# Shaping a minibinder against a sigma-70 surface

The surface covered by this binder is formed by helices, with exposed methionine, alanine and leucine side chains flanked by acidic and polar groups. It belongs to RNA polymerase subunit sigma-70 from an unclassified Sporosarcina, and the sequence shown may be a single domain.

Target sequence: MKKRGKIKKGLVSQLKENGTTAQHHMDMVDNYLTMWDMAQALEVDFHNNGVKVMTSTGSKINPSIPEYTKTNNQMLRLLSEMGLKPVRQEPEVDPDEDY

Starting binder, 90 residues: HLSKEEKEEAYQKYLRSMINQNLDLIEPPLHVAAHVLKPGSPASKIVLKPAEKLIKKVERYLKQAKKPMKKAEKKLKKYKKIYKKLKKQQ

Predicted structure:
Amino acid sequence: MKKRGKIKKGLVSQLKENGTTAQHHMDMVDNYLTMWDMAQALEVDFHNNGVKVMTSTGSKINPSIPEYTKTNNQMLRLLSEMGLKPVRQEPEVDPDEDY
Amino acid sequence: HLSKEEKEEAYQKYLRSMINQNLDLIEPPLHVAAHVLKPGSPASKIVLKPAEKLIKKVERYLKQAKKPMKKAEKKLKKYKKIYKKLKKQQ
Repeated sequence: MKKRGKIKKGLVSQLKENGTTAQHHMDMVDNYLTMWDMAQALEVDFHNNGVKVMTSTGSKINPSIPEYTKTNNQMLRLLSEMGLKPVRQEPEVDPDEDY
Repeated sequence: HLSKEEKEEAYQKYLRSMINQNLDLIEPPLHVAAHVLKPGSPASKIVLKPAEKLIKKVERYLKQAKKPMKKAEKKLKKYKKIYKKLKKQQ
């Protein structure tokens, strides 16, 4: 099952537990997934093209990075408006990451 | 336990909130497609799909809103023009 489908199922399951499966909540789930699709495309972009890009006026930070941050913030806002929590995954296999 | 009028008022408040929220979500993909990504690239085509979908949602929401939302309509017209220009460049 693709990650997008797992995210959708998780959000719908939380809505069912909350008893909030009205059409407007389902529209918000769709918006969340739409923004997730964009976040993935932006992440691929700055992963492939790097943190800095060349413009006609010189080197600058890749605009995909601030747009990725804005997209993630909008996704968190959508979760809050739906009364949901981010889908939590088990701890990663990299235990060196602190804080 | 809401009356019919209270449900309709709540729905209209929801529509206005969603219109503004979706308008805020349209600008980033248009900006990235216009200024960051190569026209015709796979990433450019991918980010324009969210923009088109959100534009259509705002149009649908505006048809259901009972109060005029002139600022939102103006923003939507602006984004539609930008989207059409970018799509032709693909």

Every structure and binding outcome here is a computational prediction, not a measurement. Each design is made from, and compared with, the baseline, the best binder so far. Target residues are labelled as such; all others belong to the binder, which uses two helices and the loop between them.

## The central methionine and the acidic edge

The first design makes the mutation P29->V in helix 1, where proline rests against target M38. Binding is predicted to improve. Valine keeps that contact, V47 also reaches target M38, and I46 and L54 lose their packing. Proline lacks the backbone NH needed for helical hydrogen bonding, so valine may steady the helix. V29 enters the baseline.

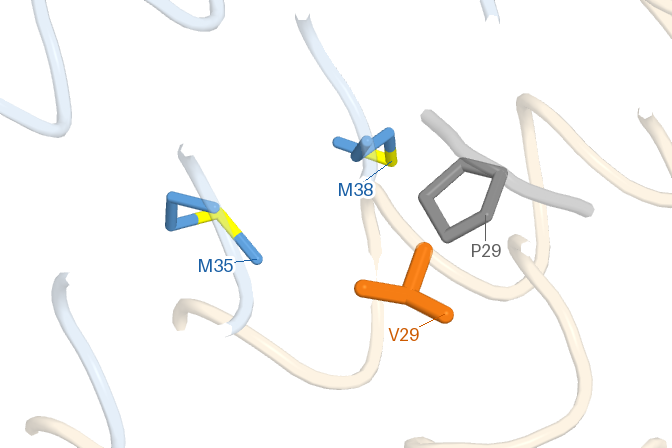
P29->V beside target M35 and M38, with the old side chain gray, the new one orange and target residues blue. Each close-up shows one of several predicted models, with close polar atoms joined by dashes; only those that persist from model to model count as bonds in the text.

Y61->F alters a helix 2 tyrosine that lies against target D27 and hydrogen-bonds to it. The interface is expected to become weaker, so Y61 stays. Phenylalanine only grazes the aspartate, suggesting that the hydroxyl is what suits this acidic edge.

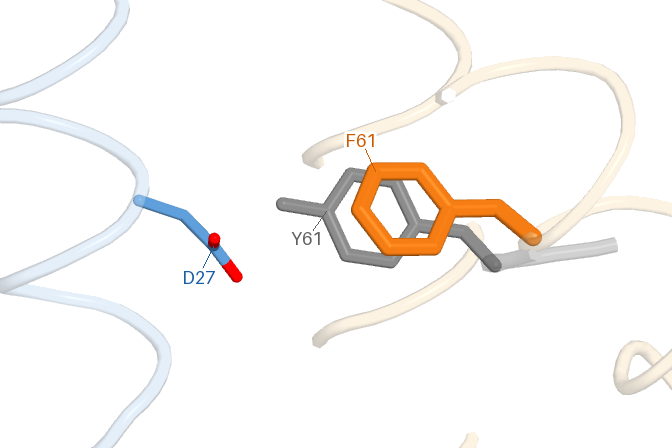
Y61->F beside target D27.

P28->Q and V47->M change a helix 1 proline that brushes target M38 and Q74, and a helix 2 valine set against target M38. What follows is a predicted enhancement of binding. Both new side chains contact target M38, and Q28 hydrogen-bonds to target T71. Longer reach and the removal of a helical proline may both help, though neither mutation can be credited alone. Both join the baseline.

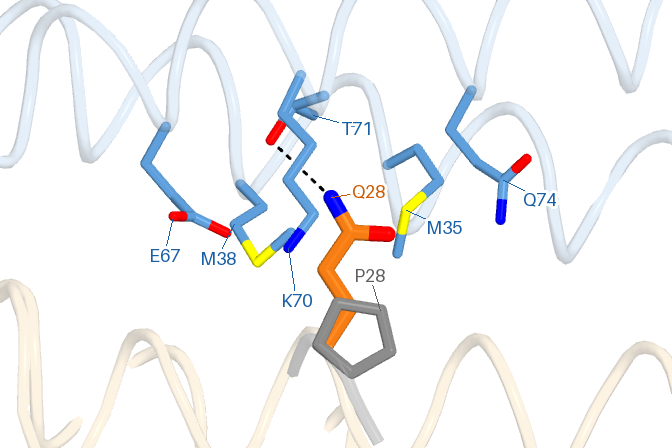
P28->Q with target M38, E67, T71 and Q74.

Q28->P and V29->P restore the original prolines, replacing two residues on target M38, with Q28 also bonded to target T71. This design is modelled to bind far more loosely and is set aside. P29 still meets target M38, but P28 makes little contact and no hydrogen bond, and R60 loses its salt bridge to target D27. M47 evidently cannot make up for the pair.

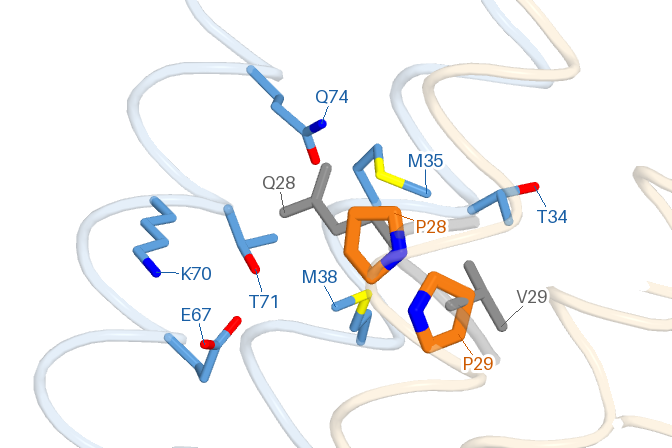
Q28->P and V29->P with target M38, T71 and Q74.

## Along the face of helix 1

L25->H and V36->H replace a leucine touching target N31, M35 and Q74 and a valine touching target P63, S64 and E67. In the prediction, this form performs far worse than the baseline, which stands. The binder shifts: H25 meets target M35, M38 and Q74, while H36 retains only target P63. Polar rings may fit poorly where aliphatic side chains sat, but either could be responsible.

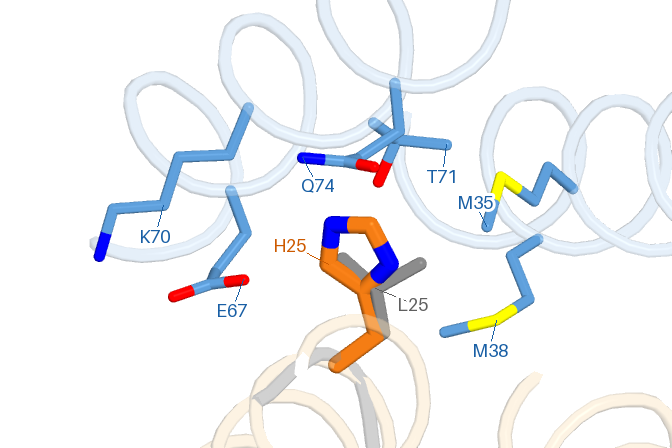
L25->H near target M35, M38 and Q74, with the old binder laid onto the new pose.

Y14->T and Q28->I change the tyrosine on target H24 and the glutamine contacting target M38 and T71. The computed effect on binding is essentially nothing, and neither is kept. T14 still touches target H24, now joined by M18, and I28 lies against target M38 and Q74. New packing may offset the lost hydrogen bond, or the mutations may cancel.

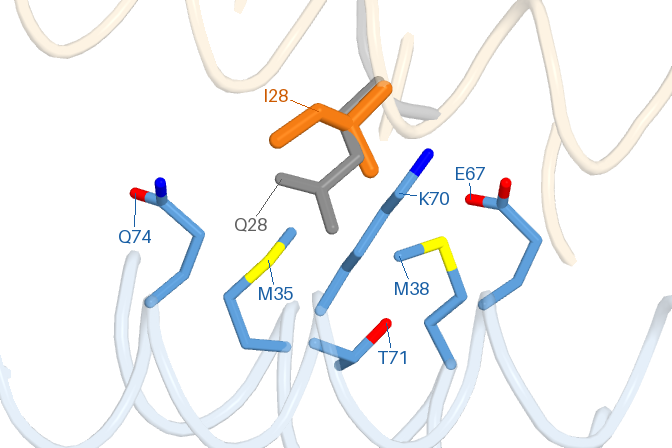
Q28->I with target M38, T71 and Q74.

V32->L enlarges a valine nestled among target M38, L42 and E67. Predicted binding is severely impaired, and V32 stays. Leucine keeps the two hydrophobic partners but loses target E67, while Q21, L25 and Q28 each give up packing. The extra bulk probably disturbs how the helix sits.

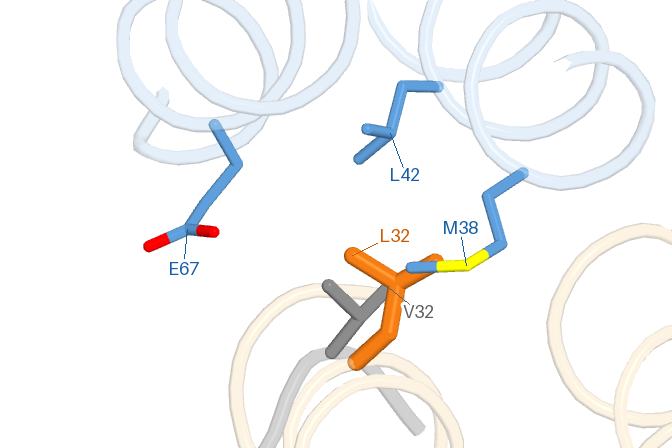
V32->L among target M38, L42 and E67.

V36->E and R60->K alter the valine on target P63, S64 and E67 and the helix 2 arginine paired with target D27. The interface is expected to become much weaker, so both are discarded. E36 touches only target P63, and K60 has no lasting partner. A carboxylate near target E67 is plausibly repelled, although the lost salt bridge may also count.

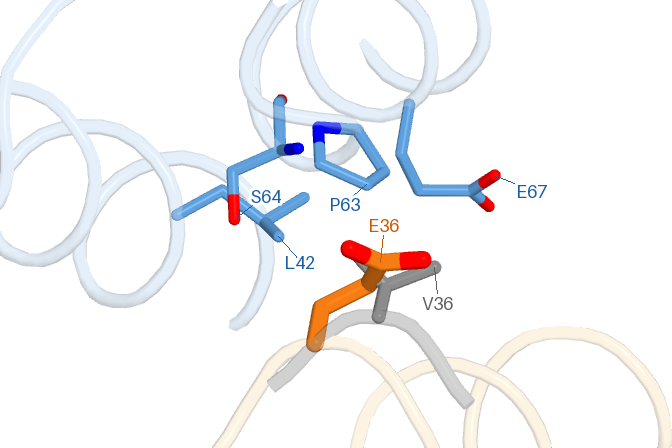
V36->E with target L42, P63, S64 and E67.

Y14->Q and R60->S replace the ring on target H24 and that same arginine bridging to target D27. The predicted consequence is enhanced binding, and both enter the baseline. Q14 stays on target H24, while S60 makes no stable contact. Y11 gains a hydrogen bond to target Q23, and M18 moves from target M28 to target Q23 and H24. The salt bridge thus appears dispensable here, though this design does not separate the mutations.

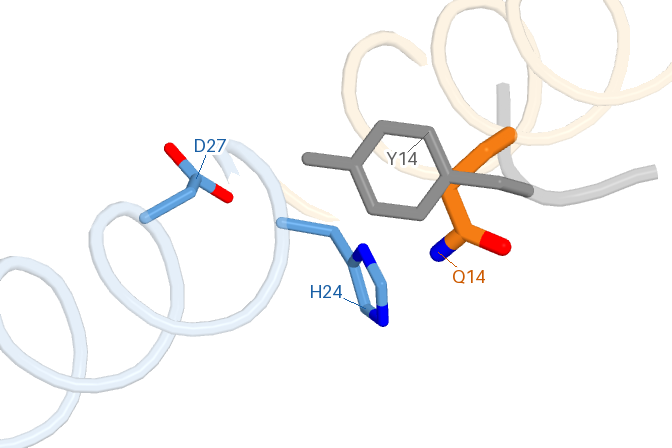
Y14->Q beside target H24 and D27.

## Where both helices meet the target

V29->N and M47->W change a valine that now only skims target T34 and M38, and a methionine covering target M38 and A41. This binder is predicted to hold the target far more loosely and is dropped. N29 touches target M38, and W47 extends to target L42, but the hydrogen bonds from Y11 and N22 disappear. Tryptophan may be too bulky, or asparagine too polar and too poor a helix former.

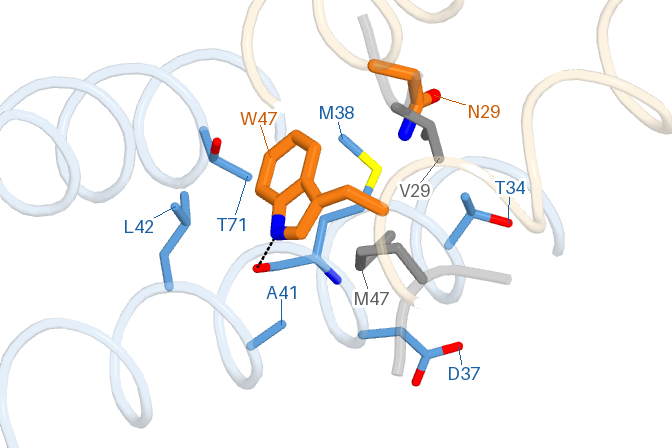
M47->W and V29->N with target T34, M38, A41 and L42.

Q14->Y and L25->I alter the glutamine on target H24 and the leucine on target N31, T34 and M35. This form is computed to perform worse than the baseline, and neither mutation is retained. Y14 adds a hydrogen bond to target D27, I25 loses target T34, and Y11 and M18 release target Q23. Either the returning ring or isoleucine's branching near the backbone could be the cause.

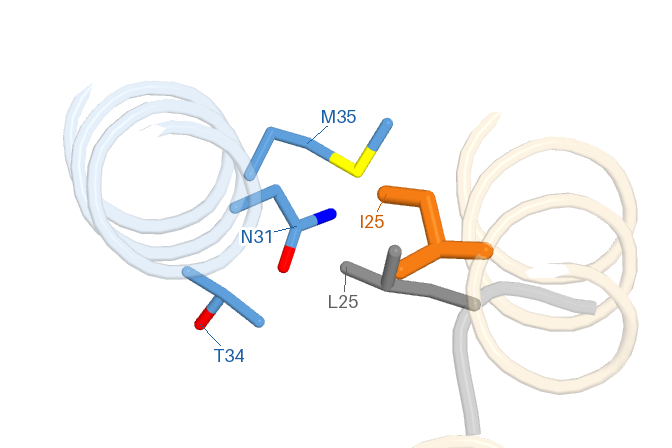
L25->I beside target N31, T34 and M35.

M18->S and V32->I change a helix 1 methionine spanning target Q23, H24 and D27, and the valine among target M38, L42 and E67. Their predicted effect is to reduce binding, so the baseline holds. S18 has no persistent contact, and I32 loses target M38. Serine is probably too short, and isoleucine, like leucine, may be too large for position 32.

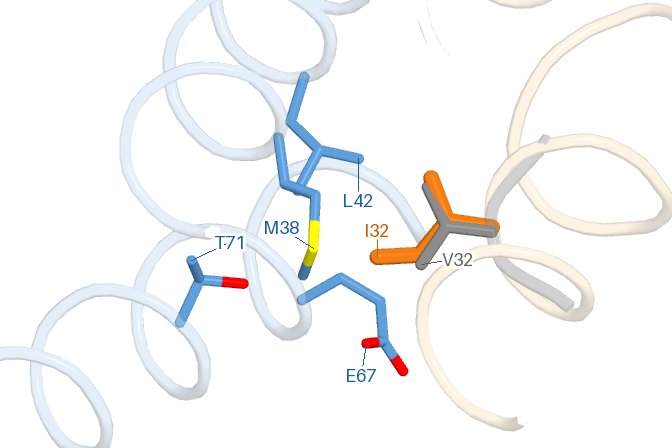
V32->I among target M38, L42, E67 and T71.

L54->Q and K57->R act on helix 2, where leucine touches target T34 and lysine forms a salt bridge with target D27 and a hydrogen bond with target N31. Modelled binding is greatly impaired, and the pair is rejected. Q54 bonds to target N31, and R57 bridges to target D27 and D30. These polar links apparently fail to repay the loss of leucine's packing and of the hydrogen bonds from Y11 and N22.

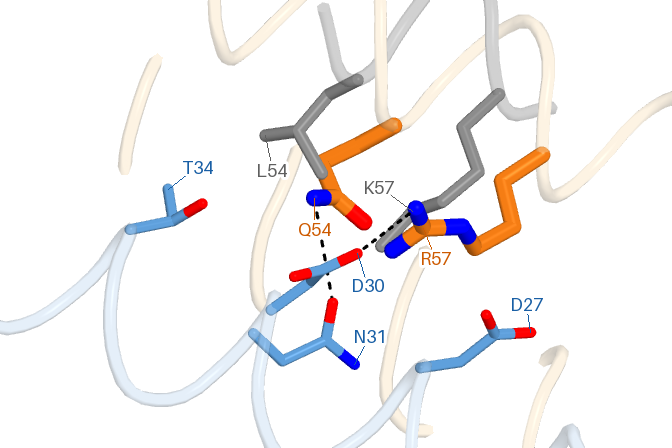
K57->R and L54->Q with target D27, D30, N31 and T34.

## The rim and the connecting loop

Q14->Y, now alone, replaces the glutamine on target H24. The interface is predicted to become weaker, so Q14 stays. Tyrosine lies against target H24 and bonds to its backbone, while Y11 and M18 leave target Q23 and M18 returns to target M28. This isolates a preference for glutamine over tyrosine, perhaps because a slimmer, flexible chain fits more easily. It also means that L25->I need not explain the earlier paired loss.

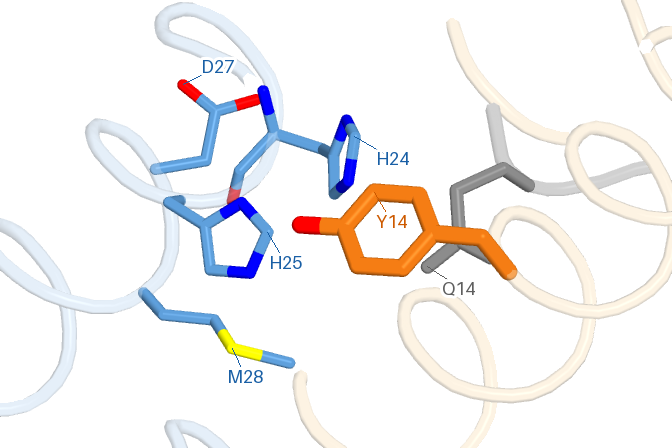
Q14->Y with target H24, H25, D27 and M28.

L37->K changes a loop leucine resting on target L42 and D45. What follows is a large predicted impairment, and L37 is kept. Lysine finds no steady partner, even in the aspartate, and V36 loses target P63. Leucine's nonpolar packing probably anchors this end of the interface.

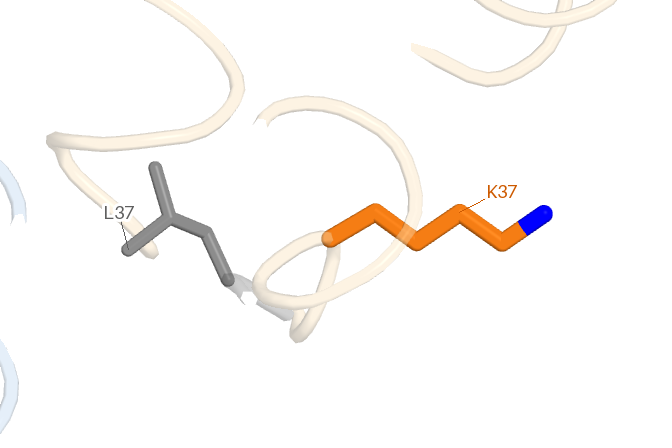
L37->K with the old binder laid onto the new pose and no target residue near enough to draw.

V36->M and L37->P replace the valine on target P63 and S64 and the leucine on target L42 and D45. The design is expected to bind much more loosely and is not adopted. M36 takes over target L42 and D45, leaving valine's former partners, while P37 touches only target D45. A longer side chain, a constrained backbone or both may reshape the turn.

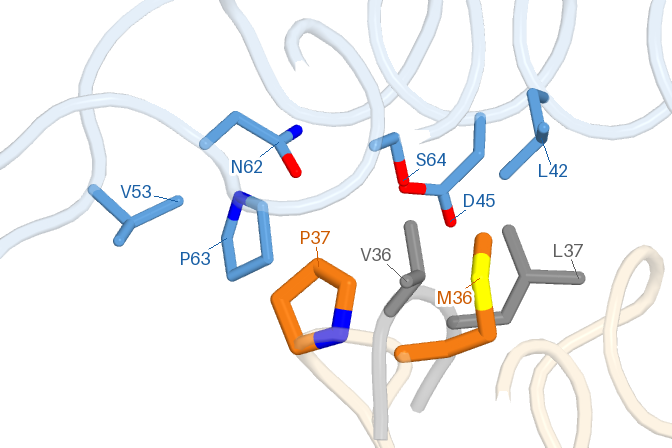
L37->P and V36->M near target L42, D45, P63 and S64, with the old binder laid onto the new pose.

Y11->D and A43->S alter the helix 1 tyrosine bonded to target Q23 and a helix 2 alanine on target A41. Predicted binding is on a par with the baseline, which is retained. D11 makes no lasting contact, and S43 only brushes target A41 and V44, so both positions seem tolerant. M18 also trades target Q23 for target M28 without a net penalty, so those contact shifts alone do not explain the preference for Q14.

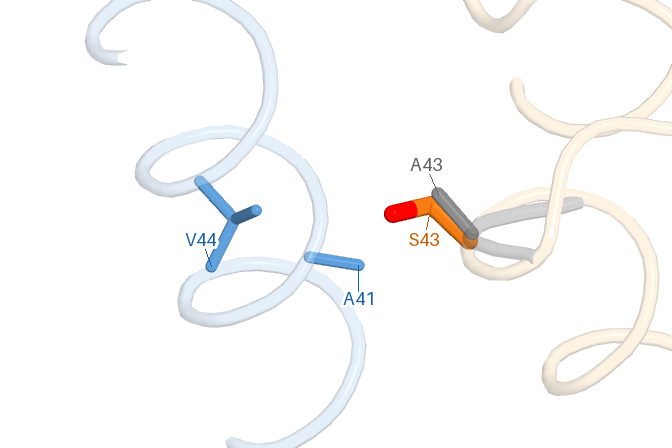
A43->S near target A41 and V44, with the old binder laid onto the new pose.

## The whole interface

The best design carries Y14->Q, P28->Q, P29->V, V47->M and R60->S. It is predicted to bind far better than the starting binder, with a confidently modelled interface.

Final binder: HLSKEEKEEAYQKQLRSMINQNLDLIEQVLHVAAHVLKPGSPASKIMLKPAEKLIKKVESYLKQAKKPMKKAEKKLKKYKKIYKKLKKQQ

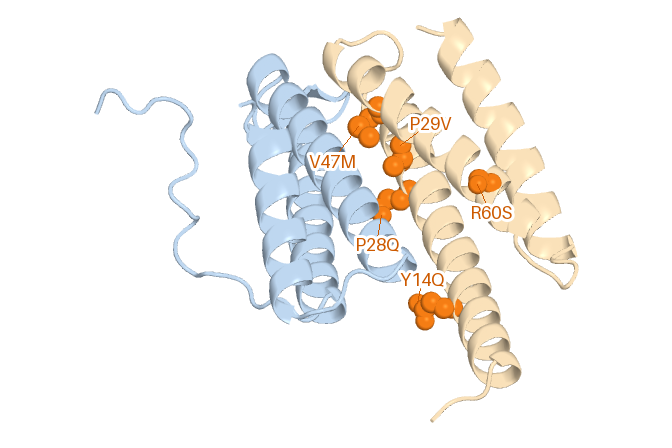
The final complex, with the target pale blue, the binder pale orange and side chains that differ from the start as orange spheres.

The predictions favor a closely fitted aliphatic core: V32 against target M38 and L42, and L37 against target L42 and D45. Paired mutations also support keeping L25, V36 and L54, and placing Q28 and M47 around target M38. Valine is preferred to proline at position 29. Along the polar edge, the models favor glutamine over tyrosine at 14 and the Y61 hydroxyl on target D27, with less direct support for M18 and K57.

They disfavor extra bulk at 32, lysine at 37 and the return of prolines at 28 and 29, and probably also large or charged residues at 36. On this surface, added hydrogen bonds and salt bridges appear to be a poor trade for well-fitted nonpolar packing.